# Nanobody swaps against a YhcH/YjgK/YiaL family protein

The target is a YhcH/YjgK/YiaL family protein from Desulfovibrionaceae.

Target sequence: MIIDILKNASDYVALNPHFAKAFAFLNREDLADLEVGRHDVDGQNVYAVVAKGHGRKAEEALIETHDHYIDIQFVLRGTDSIGWKARHDLGPTIQASDPRSDVDFYEDPPTHWTDITPGMLGIYFPEDGHMPMISEGELHKVIVKVAMK

Starting nanobody, numbered sequentially rather than by an antibody scheme: ELQLVESGGGLVQAGGSLTVSCAASGRIFRYLPLGWSRQAPGKERELVAGITSSGRTNYADSVKGRFTISRDNAKNTLYLQMNSLKPEDTAMYYCAADLFYGLDLLNLSLYDYWGQGTQVTVSG

The two are predicted to dock like this:
Amino acid sequence: MIIDILKNASDYVALNPHFAKAFAFLNREDLADLEVGRHDVDGQNVYAVVAKGHGRKAEEALIETHDHYIDIQFVLRGTDSIGWKARHDLGPTIQASDPRSDVDFYEDPPTHWTDITPGMLGIYFPEDGHMPMISEGELHKVIVKVAMK
Amino acid sequence: ELQLVESGGGLVQAGGSLTVSCAASGRIFRYLPLGWSRQAPGKERELVAGITSSGRTNYADSVKGRFTISRDNAKNTLYLQMNSLKPEDTAMYYCAADLFYGLDLLNLSLYDYWGQGTQVTVSG
């Protein structure tokens, strides 16, 4: 798990061959004007989801993990309180993976919490169980999905 | 694994009512936002109604006041009650599940699980 500001994102480009394109997408001048929904960035290597809406309560949420993609969680407006627990310490998943969806869900409560505020990002690798979108208010955020290979 | 199976479609006269259902498998159902989409012949698929796990709803303007979405987490079932049906409501109706937290219940691109659909035909 990495928690930083977008202005420092270049420090992490060596960790994955696709991070440079992911961070370039987040640095677009028109990022805040992009339509809600999926955006193709680099085929199956990088895609993004632009999201606007009301956050959820922690009791309505589950911890998730991904096997094939890294999540870059970037906030444009509002505060996203993202729960975290090490994947190593998670109990059994409550749903078998669907190869098309690349997600597993867990009923384990988070052990740690981080507030991601405007201009901040969180990077969540396959070893990071995370519970995003916890907020009492409206969120405008971008989720960039980056292939592990 | 989450599986979604729609039922209850059929032929109905204009001004009539119909309820379509979506049976789901798996314990994950109760945590997921859900929606109903439709596709008329020669038209693009559109979301008509969505509902969060906590019961917050949204409706497309074309169905507001006529359609009611609901869910029964104990039965793993999603419902769409359709009243005051019009010929333009004729479509294949699809149940869907959202993996992106219910942030926009009427946005097709945020739904990743889909059923096979049930046909609703409104004559008159």

Nothing here is measured; all structures and effects on binding are a model's predictions.

## The CDR loops and the target's charged side chains

The first variant swaps binder Tyr31 to Leu in CDR1 and Arg56 to His in CDR2. Tyr31 rests against target Leu62 and Ile94 and hydrogen-bonds to Glu107, while Arg56 grazes target His54. The pair scores below the starting design, which remains the reference. Leu31 keeps only Leu62, and His56 has no lasting contact. Losing tyrosine's ring and hydroxyl may outweigh new CDR1 backbone bonds to target Gln95, though this variant cannot separate the swaps.

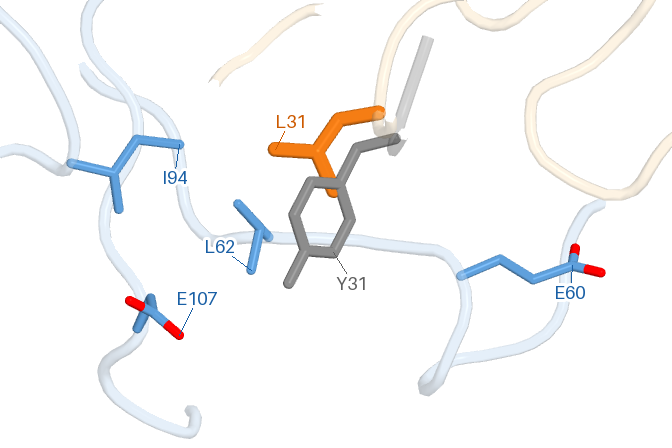
Binder Tyr31 to Leu, with the old side chain gray, the new one orange, and target Glu60, Leu62, Ile94 and Glu107 blue. Only one of the repeated predictions is pictured each time, with dashes for its possible hydrogen bonds; a bond that most other predictions lack is treated as absent in the text.

In CDR3, binder Asp112 to Glu lengthens a side chain that forms a salt bridge with target Arg38. The variant scores about level with the reference and is set aside. Glu112 only brushes target Arg100 and Ser101, and binder Phe100 also leaves Arg38, so the bridge appears dispensable.

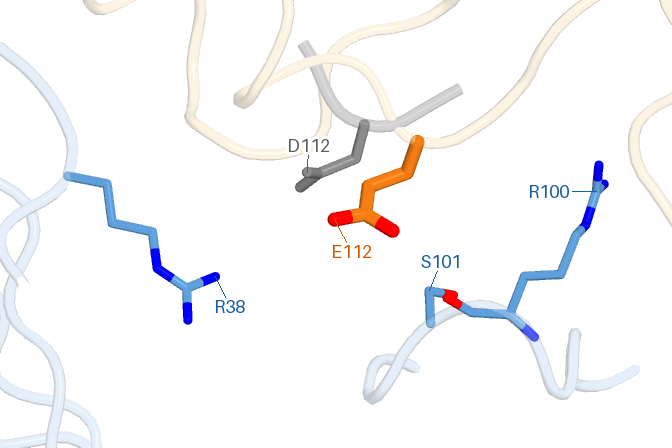
Binder Asp112 to Glu, with target Arg38, Arg100 and Ser101.

Binder Ser53 to Met changes a CDR2 residue in faint contact with target Glu60. It is expected neither to help nor to hurt, and serine stays. Methionine makes the same marginal contact, suggesting that its extra length finds little to cover.

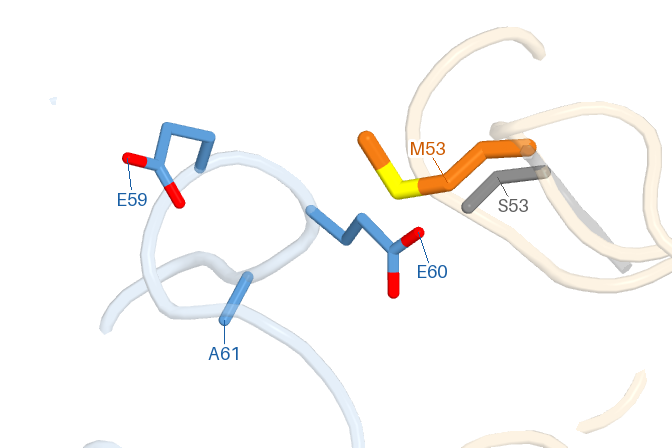
Binder Ser53 to Met, beside target Glu59, Glu60 and Ala61.

Binder Phe100 to Tyr and Asp112 to Tyr come together in CDR3. Phe100 lies against target Arg38 and Val49, and Asp112 pairs with that arginine. The result is essentially a tie, so neither is kept. Tyr100 retains Val49, while Tyr112 leans on target Arg100 and Ser101 and hydrogen-bonds to their backbone. These gains may offset both positions' loss of Arg38.

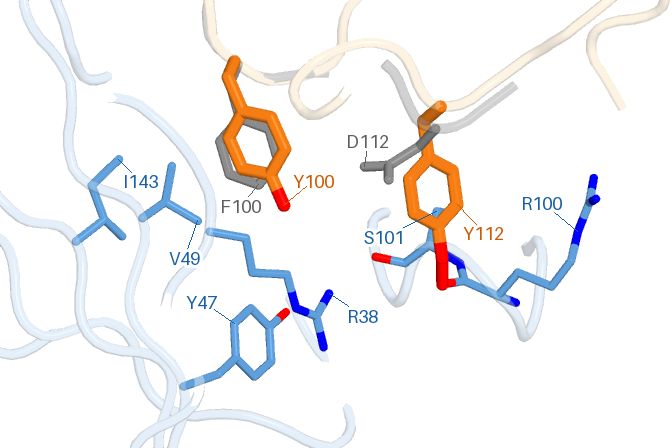
Binder Phe100 to Tyr and Asp112 to Tyr, with target Arg38, Val49, Arg100 and Ser101.

Binder Arg27 to Lys alters CDR1's salt-bridge partner for target Glu107. No clear change is predicted, and arginine remains. Lys27 settles against target Ile94, and the backbones of binder residues 27 and 28 bond to target Gln95. That plausibly compensates for losing both the bridge and binder Tyr31's bond to Glu107.

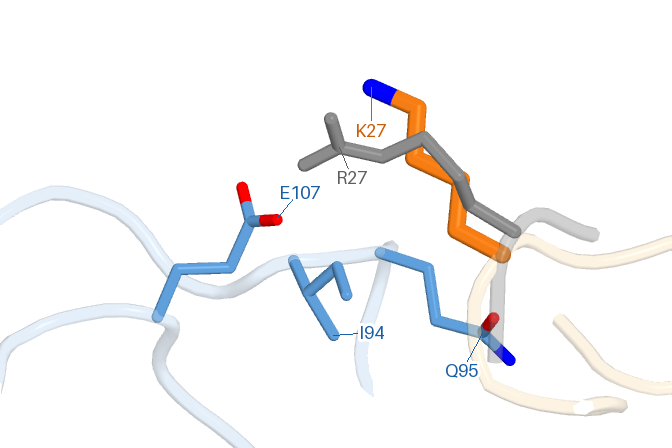
Binder Arg27 to Lys, with target Ile94, Gln95 and Glu107.

## CDR3 and the interface rim

Binder Leu106 to Arg puts a charge at a CDR3 position with no stable target contact. This swap is expected to help, and the variant becomes the reference. Arg106 has no stable partner here either, and a few neighboring contacts disappear, so the contacts do not explain the gain.

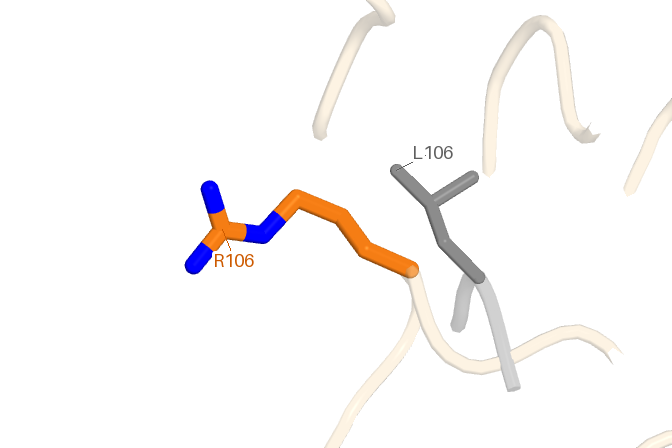
Binder Leu106 to Arg, with no target residue near enough to draw.

Binder Ser53 to Tyr and Ser54 to Ala replace two CDR2 serines that skim target Glu60. Together they score below the reference and are dropped. Tyr53 presses against target Arg56 and Glu60, Ala54 remains peripheral, and binder Phe100 loses target Ile143. The added bulk may shift how the loops sit, although neither swap is tested alone.

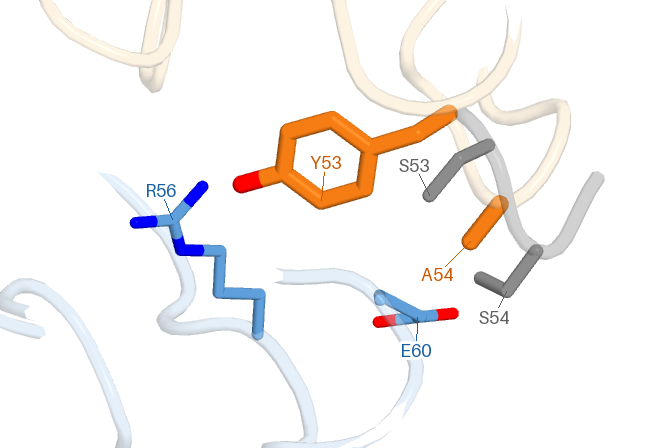
Binder Ser53 to Tyr and Ser54 to Ala, with target Arg56 and Glu60.

The next variant combines binder Ser54 to Gly, at the fringe of target Glu60, with Phe100 to Glu, replacing a ring that now touches target Val49 and Ile143. It scores above the reference, and both swaps carry forward. Gly54 still hardly reaches Glu60. Glu100 meets target Val103 and forms a salt bridge with Lys145, despite the like charge of target Glu64 nearby. The bridge is a plausible reason, but glycine's backbone freedom could also contribute.

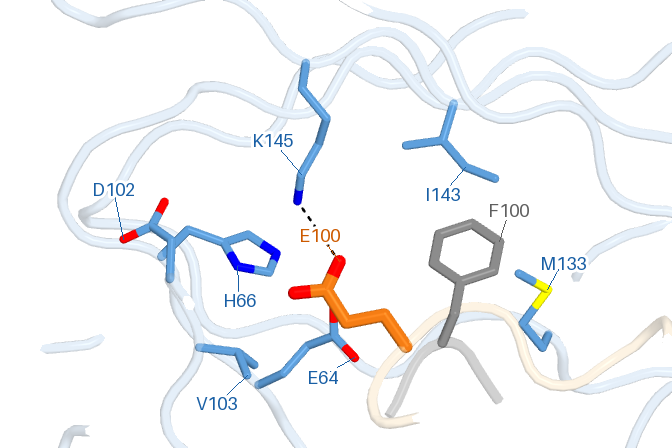
Binder Phe100 to Glu, with target Glu64, Val103, Ile143 and Lys145.

Binder Arg30 to Lys affects a CDR1 residue with no persistent target partner. The variant roughly matches the reference and is not adopted. Lysine finds no partner either, consistent with a position outside the interface.

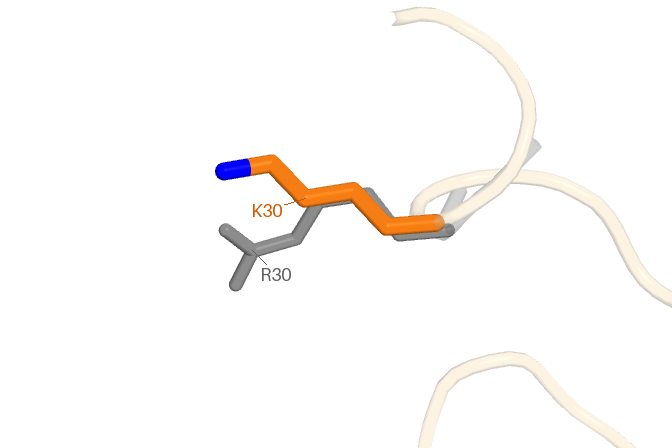
Binder Arg30 to Lys, with no target residue within drawing range.

Binder Glu100 to Asp shortens the acid that reaches target Val103 and Lys145. The swap is expected to hurt, so glutamate stays. Asp100 loses both contacts and merely grazes target Ser101. Because the charge is unchanged, reach is the likely difference.

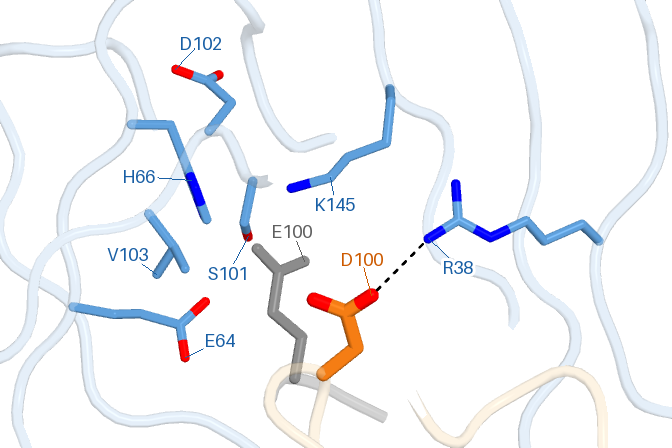
Binder Glu100 to Asp, with target Glu64, Ser101, Val103 and Lys145.

## The target strand around Gly53 and His54

Binder Leu103 to Ile is paired with Ser109 to Ala in CDR3. Leu103 nestles among target Ala51, Lys52, Gly53, Met133, Leu139 and Lys141, while Ser109's backbone bonds to target Arg38. The pair scores about even, leaving the reference unchanged. Ile103 gives up Leu139 and Lys141, and Ala109 only brushes target Gly37. A new contact between binder Leu110 and target Val36 may balance these losses.

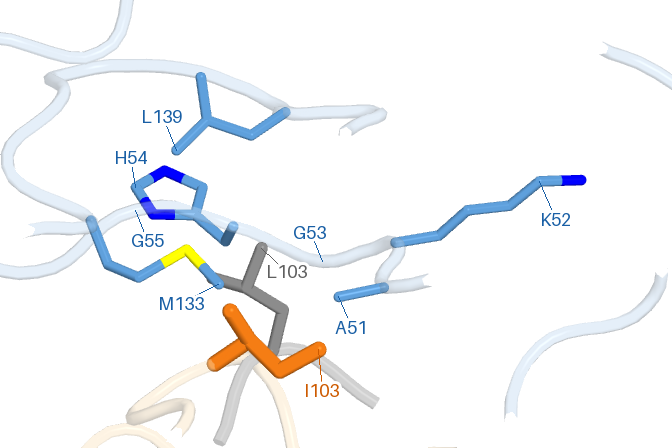
Binder Leu103 to Ile, with target Ala51, Lys52, Gly53, Met133 and Leu139.

Binder Arg56 to His returns alone, with the arginine now lying against target His54 and hydrogen-bonding to it. Little effect is expected, and the swap is left out. His56 preserves the packing without the bond, which therefore seems unimportant. This also points toward Tyr31 to Leu as the first variant's problem, though the background has changed.

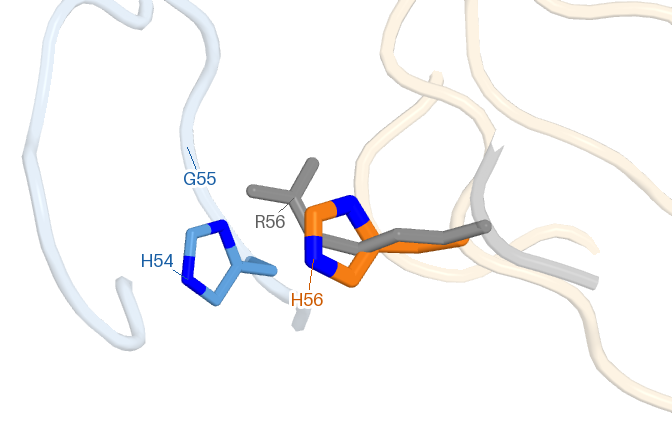
Binder Arg56 to His, beside target His54 and Gly55.

Binder Arg56 to Tyr places a larger ring at the same contact with target His54. It scores neither clearly above nor below the reference, so arginine is retained. Tyrosine reproduces both the packing and the hydrogen bond, suggesting that quite different side chains can serve here.

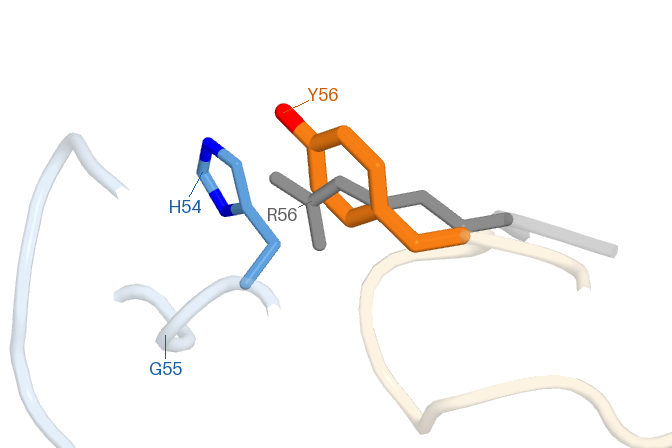
Binder Arg56 to Tyr, beside target His54 and Gly55.

Binder Leu32 to Gln in CDR1 joins Leu103 to Ile and Leu105 to Ala in CDR3. Of these leucines, only Leu103 steadily touches the target, along Ala51 to Gly53 and at Met133, Leu139 and Lys141. The combination is expected to help, and all three swaps enter the reference.

Gln32 skims target Arg56 and Phe105, Ile103 keeps only Gly53, and Ala105 has no steady partner. Binder Asp104 moves from target Val36 to Gly53 and bonds to the His54 backbone. Binder Leu2 gains target Gln95, while binder Leu99 leaves target Val103 and Phe105. CDR3 seems to reseat along the strand, but no single swap can be credited.

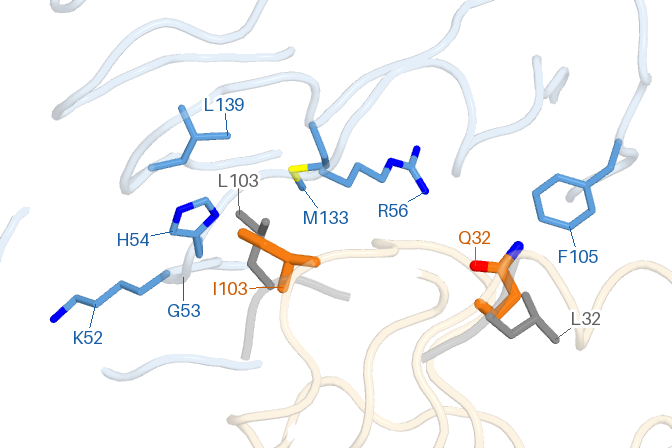
Binder Leu103 to Ile and Leu32 to Gln, with target Gly53, His54, Arg56, Phe105 and Met133.

## The target's Val36 loop and neighboring strand

Binder Ser53 to Lys and Asn107 to Arg add positive charges to CDR2 and CDR3. Ser53 lightly touches target Glu60, while Asn107 contacts target Val36 and bonds to the Lys52 backbone. The variant ties approximately with the reference and is set aside. Lys53 lies against Glu60 without a salt bridge, and Arg107 keeps Val36 but loses the backbone bond. Binder Glu100 regains its bridge to target Lys145, evidently unsteady in the reference, so gains and losses may cancel.

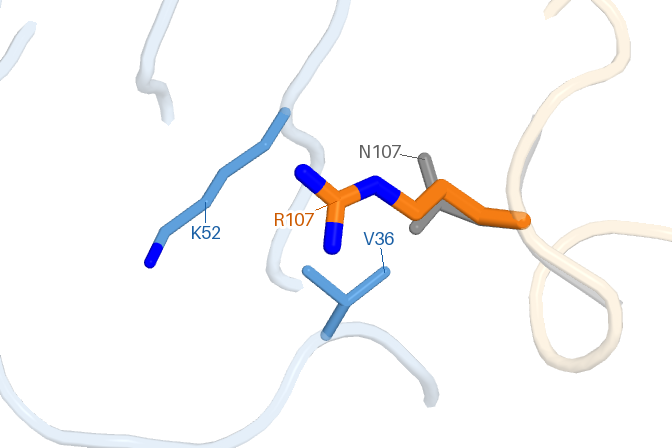
Binder Asn107 to Arg, with target Val36 and Lys52.

Binder Ser109 to Asp introduces an acid where serine now just reaches target Val36 and Gly37. It scores below the reference and is discarded. Asp109 bonds to the backbone of target Arg38, but binder Asp104 loses its packing and backbone bond with target His54. The new bond may draw CDR3 away from a more useful one, even though Asp104 also escapes the like charge of target Glu138.

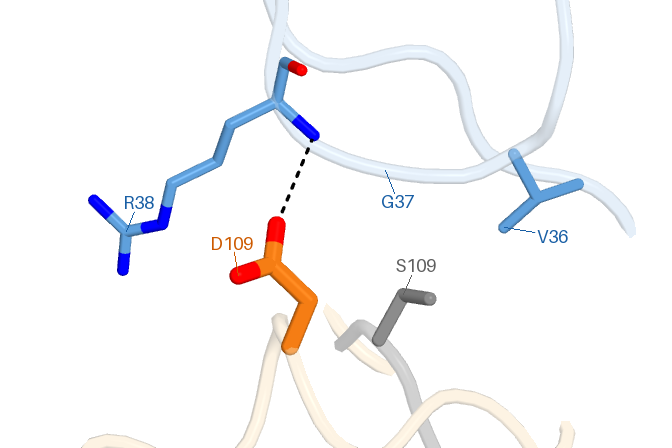
Binder Ser109 to Asp, with target Val36, Gly37 and Arg38.

Binder Tyr101 to Gly, Ile103 to Gly and Asn107 to Val change CDR3 together. The old residues touch target Val49, Gly53 and Val36 respectively, and Asn107 also bonds to the backbone of target Lys52. This variant scores far below the reference, which stands. Gly101 has no lasting contact, Gly103 only grazes target Met133, and Val107 keeps Val36 without the bond. Binder Leu110 also loses target Ala51. Lost packing, a lost bond and a floppier loop probably combine, in unknown proportions.

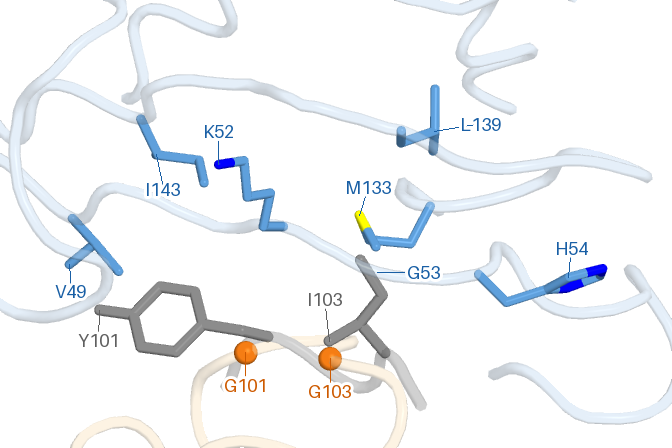
Binder Ile103 to Gly and Tyr101 to Gly, with target Val49, Gly53, Met133 and Ile143.

Binder Ser109 to Ala, now alone, removes the hydroxyl from a residue loosely touching target Val36 and Gly37. The swap is expected to help and is kept. Ala109 sits against Val36, where a methyl group plausibly suits the nonpolar surface better than serine or aspartate. The same swap brought no gain alongside Leu103 to Ile earlier, so its benefit may depend on the reseated loop.

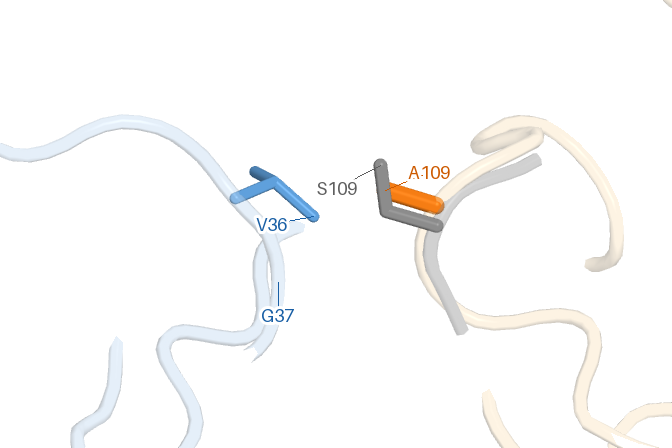
Binder Ser109 to Ala, beside target Val36 and Gly37.

## The whole interface

This last variant is the best overall, scoring far above the start with a confidently predicted interface. It carries Leu32 to Gln, Ser54 to Gly, Phe100 to Glu, Leu103 to Ile, Leu105 to Ala, Leu106 to Arg and Ser109 to Ala.

Final nanobody: ELQLVESGGGLVQAGGSLTVSCAASGRIFRYQPLGWSRQAPGKERELVAGITSGGRTNYADSVKGRFTISRDNAKNTLYLQMNSLKPEDTAMYYCAADLEYGIDARNLALYDYWGQGTQVTVSG

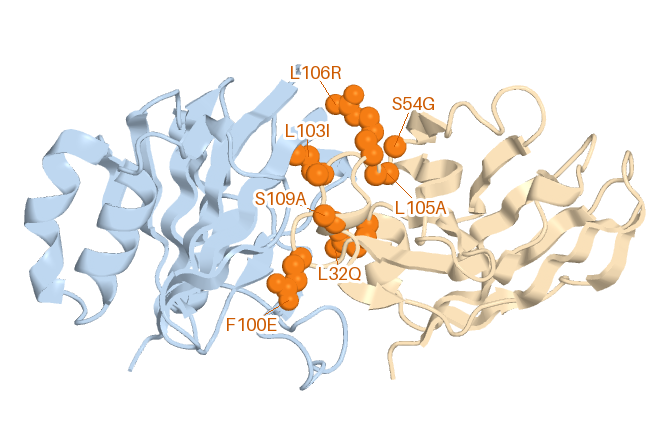
The final complex, with the target pale blue, the binder pale orange, and side chains that differ from the start as orange spheres.

The predictions favor a CDR3 fitted along the target from Val49 to His54. Binder Tyr101 and Ile103 supply bulky side chains against target Val49 and Gly53, while the polar Asp104 and Asn107 bond to the target backbone at His54 and Lys52. Nonpolar binder Ala109 and Leu110 cover target Val36. Arginine is favored at binder 106, where it pairs with target Glu138 in the final model, a bridge absent when the swap first appears. Glutamate is favored over aspartate at binder 100, although its bridge is not among the final contacts.

In CDR1, the modelled interface uses hydrophobic Ile28 against target Ile94, Gln95 and Phe105, Tyr31's ring against target Leu62, and both Arg27 and Tyr31 as partners for target Glu107. Binder positions 27, 30, 56 and 112 each tolerate a conservative or other single swap.

The predictions argue against shortening binder Glu100 or placing aspartate at 109. On the weaker evidence of combined swaps, they also disfavor leucine at 31, tyrosine at 53 with alanine at 54, and especially stripping 101 and 103 to glycine while removing Asn107's hydrogen bond.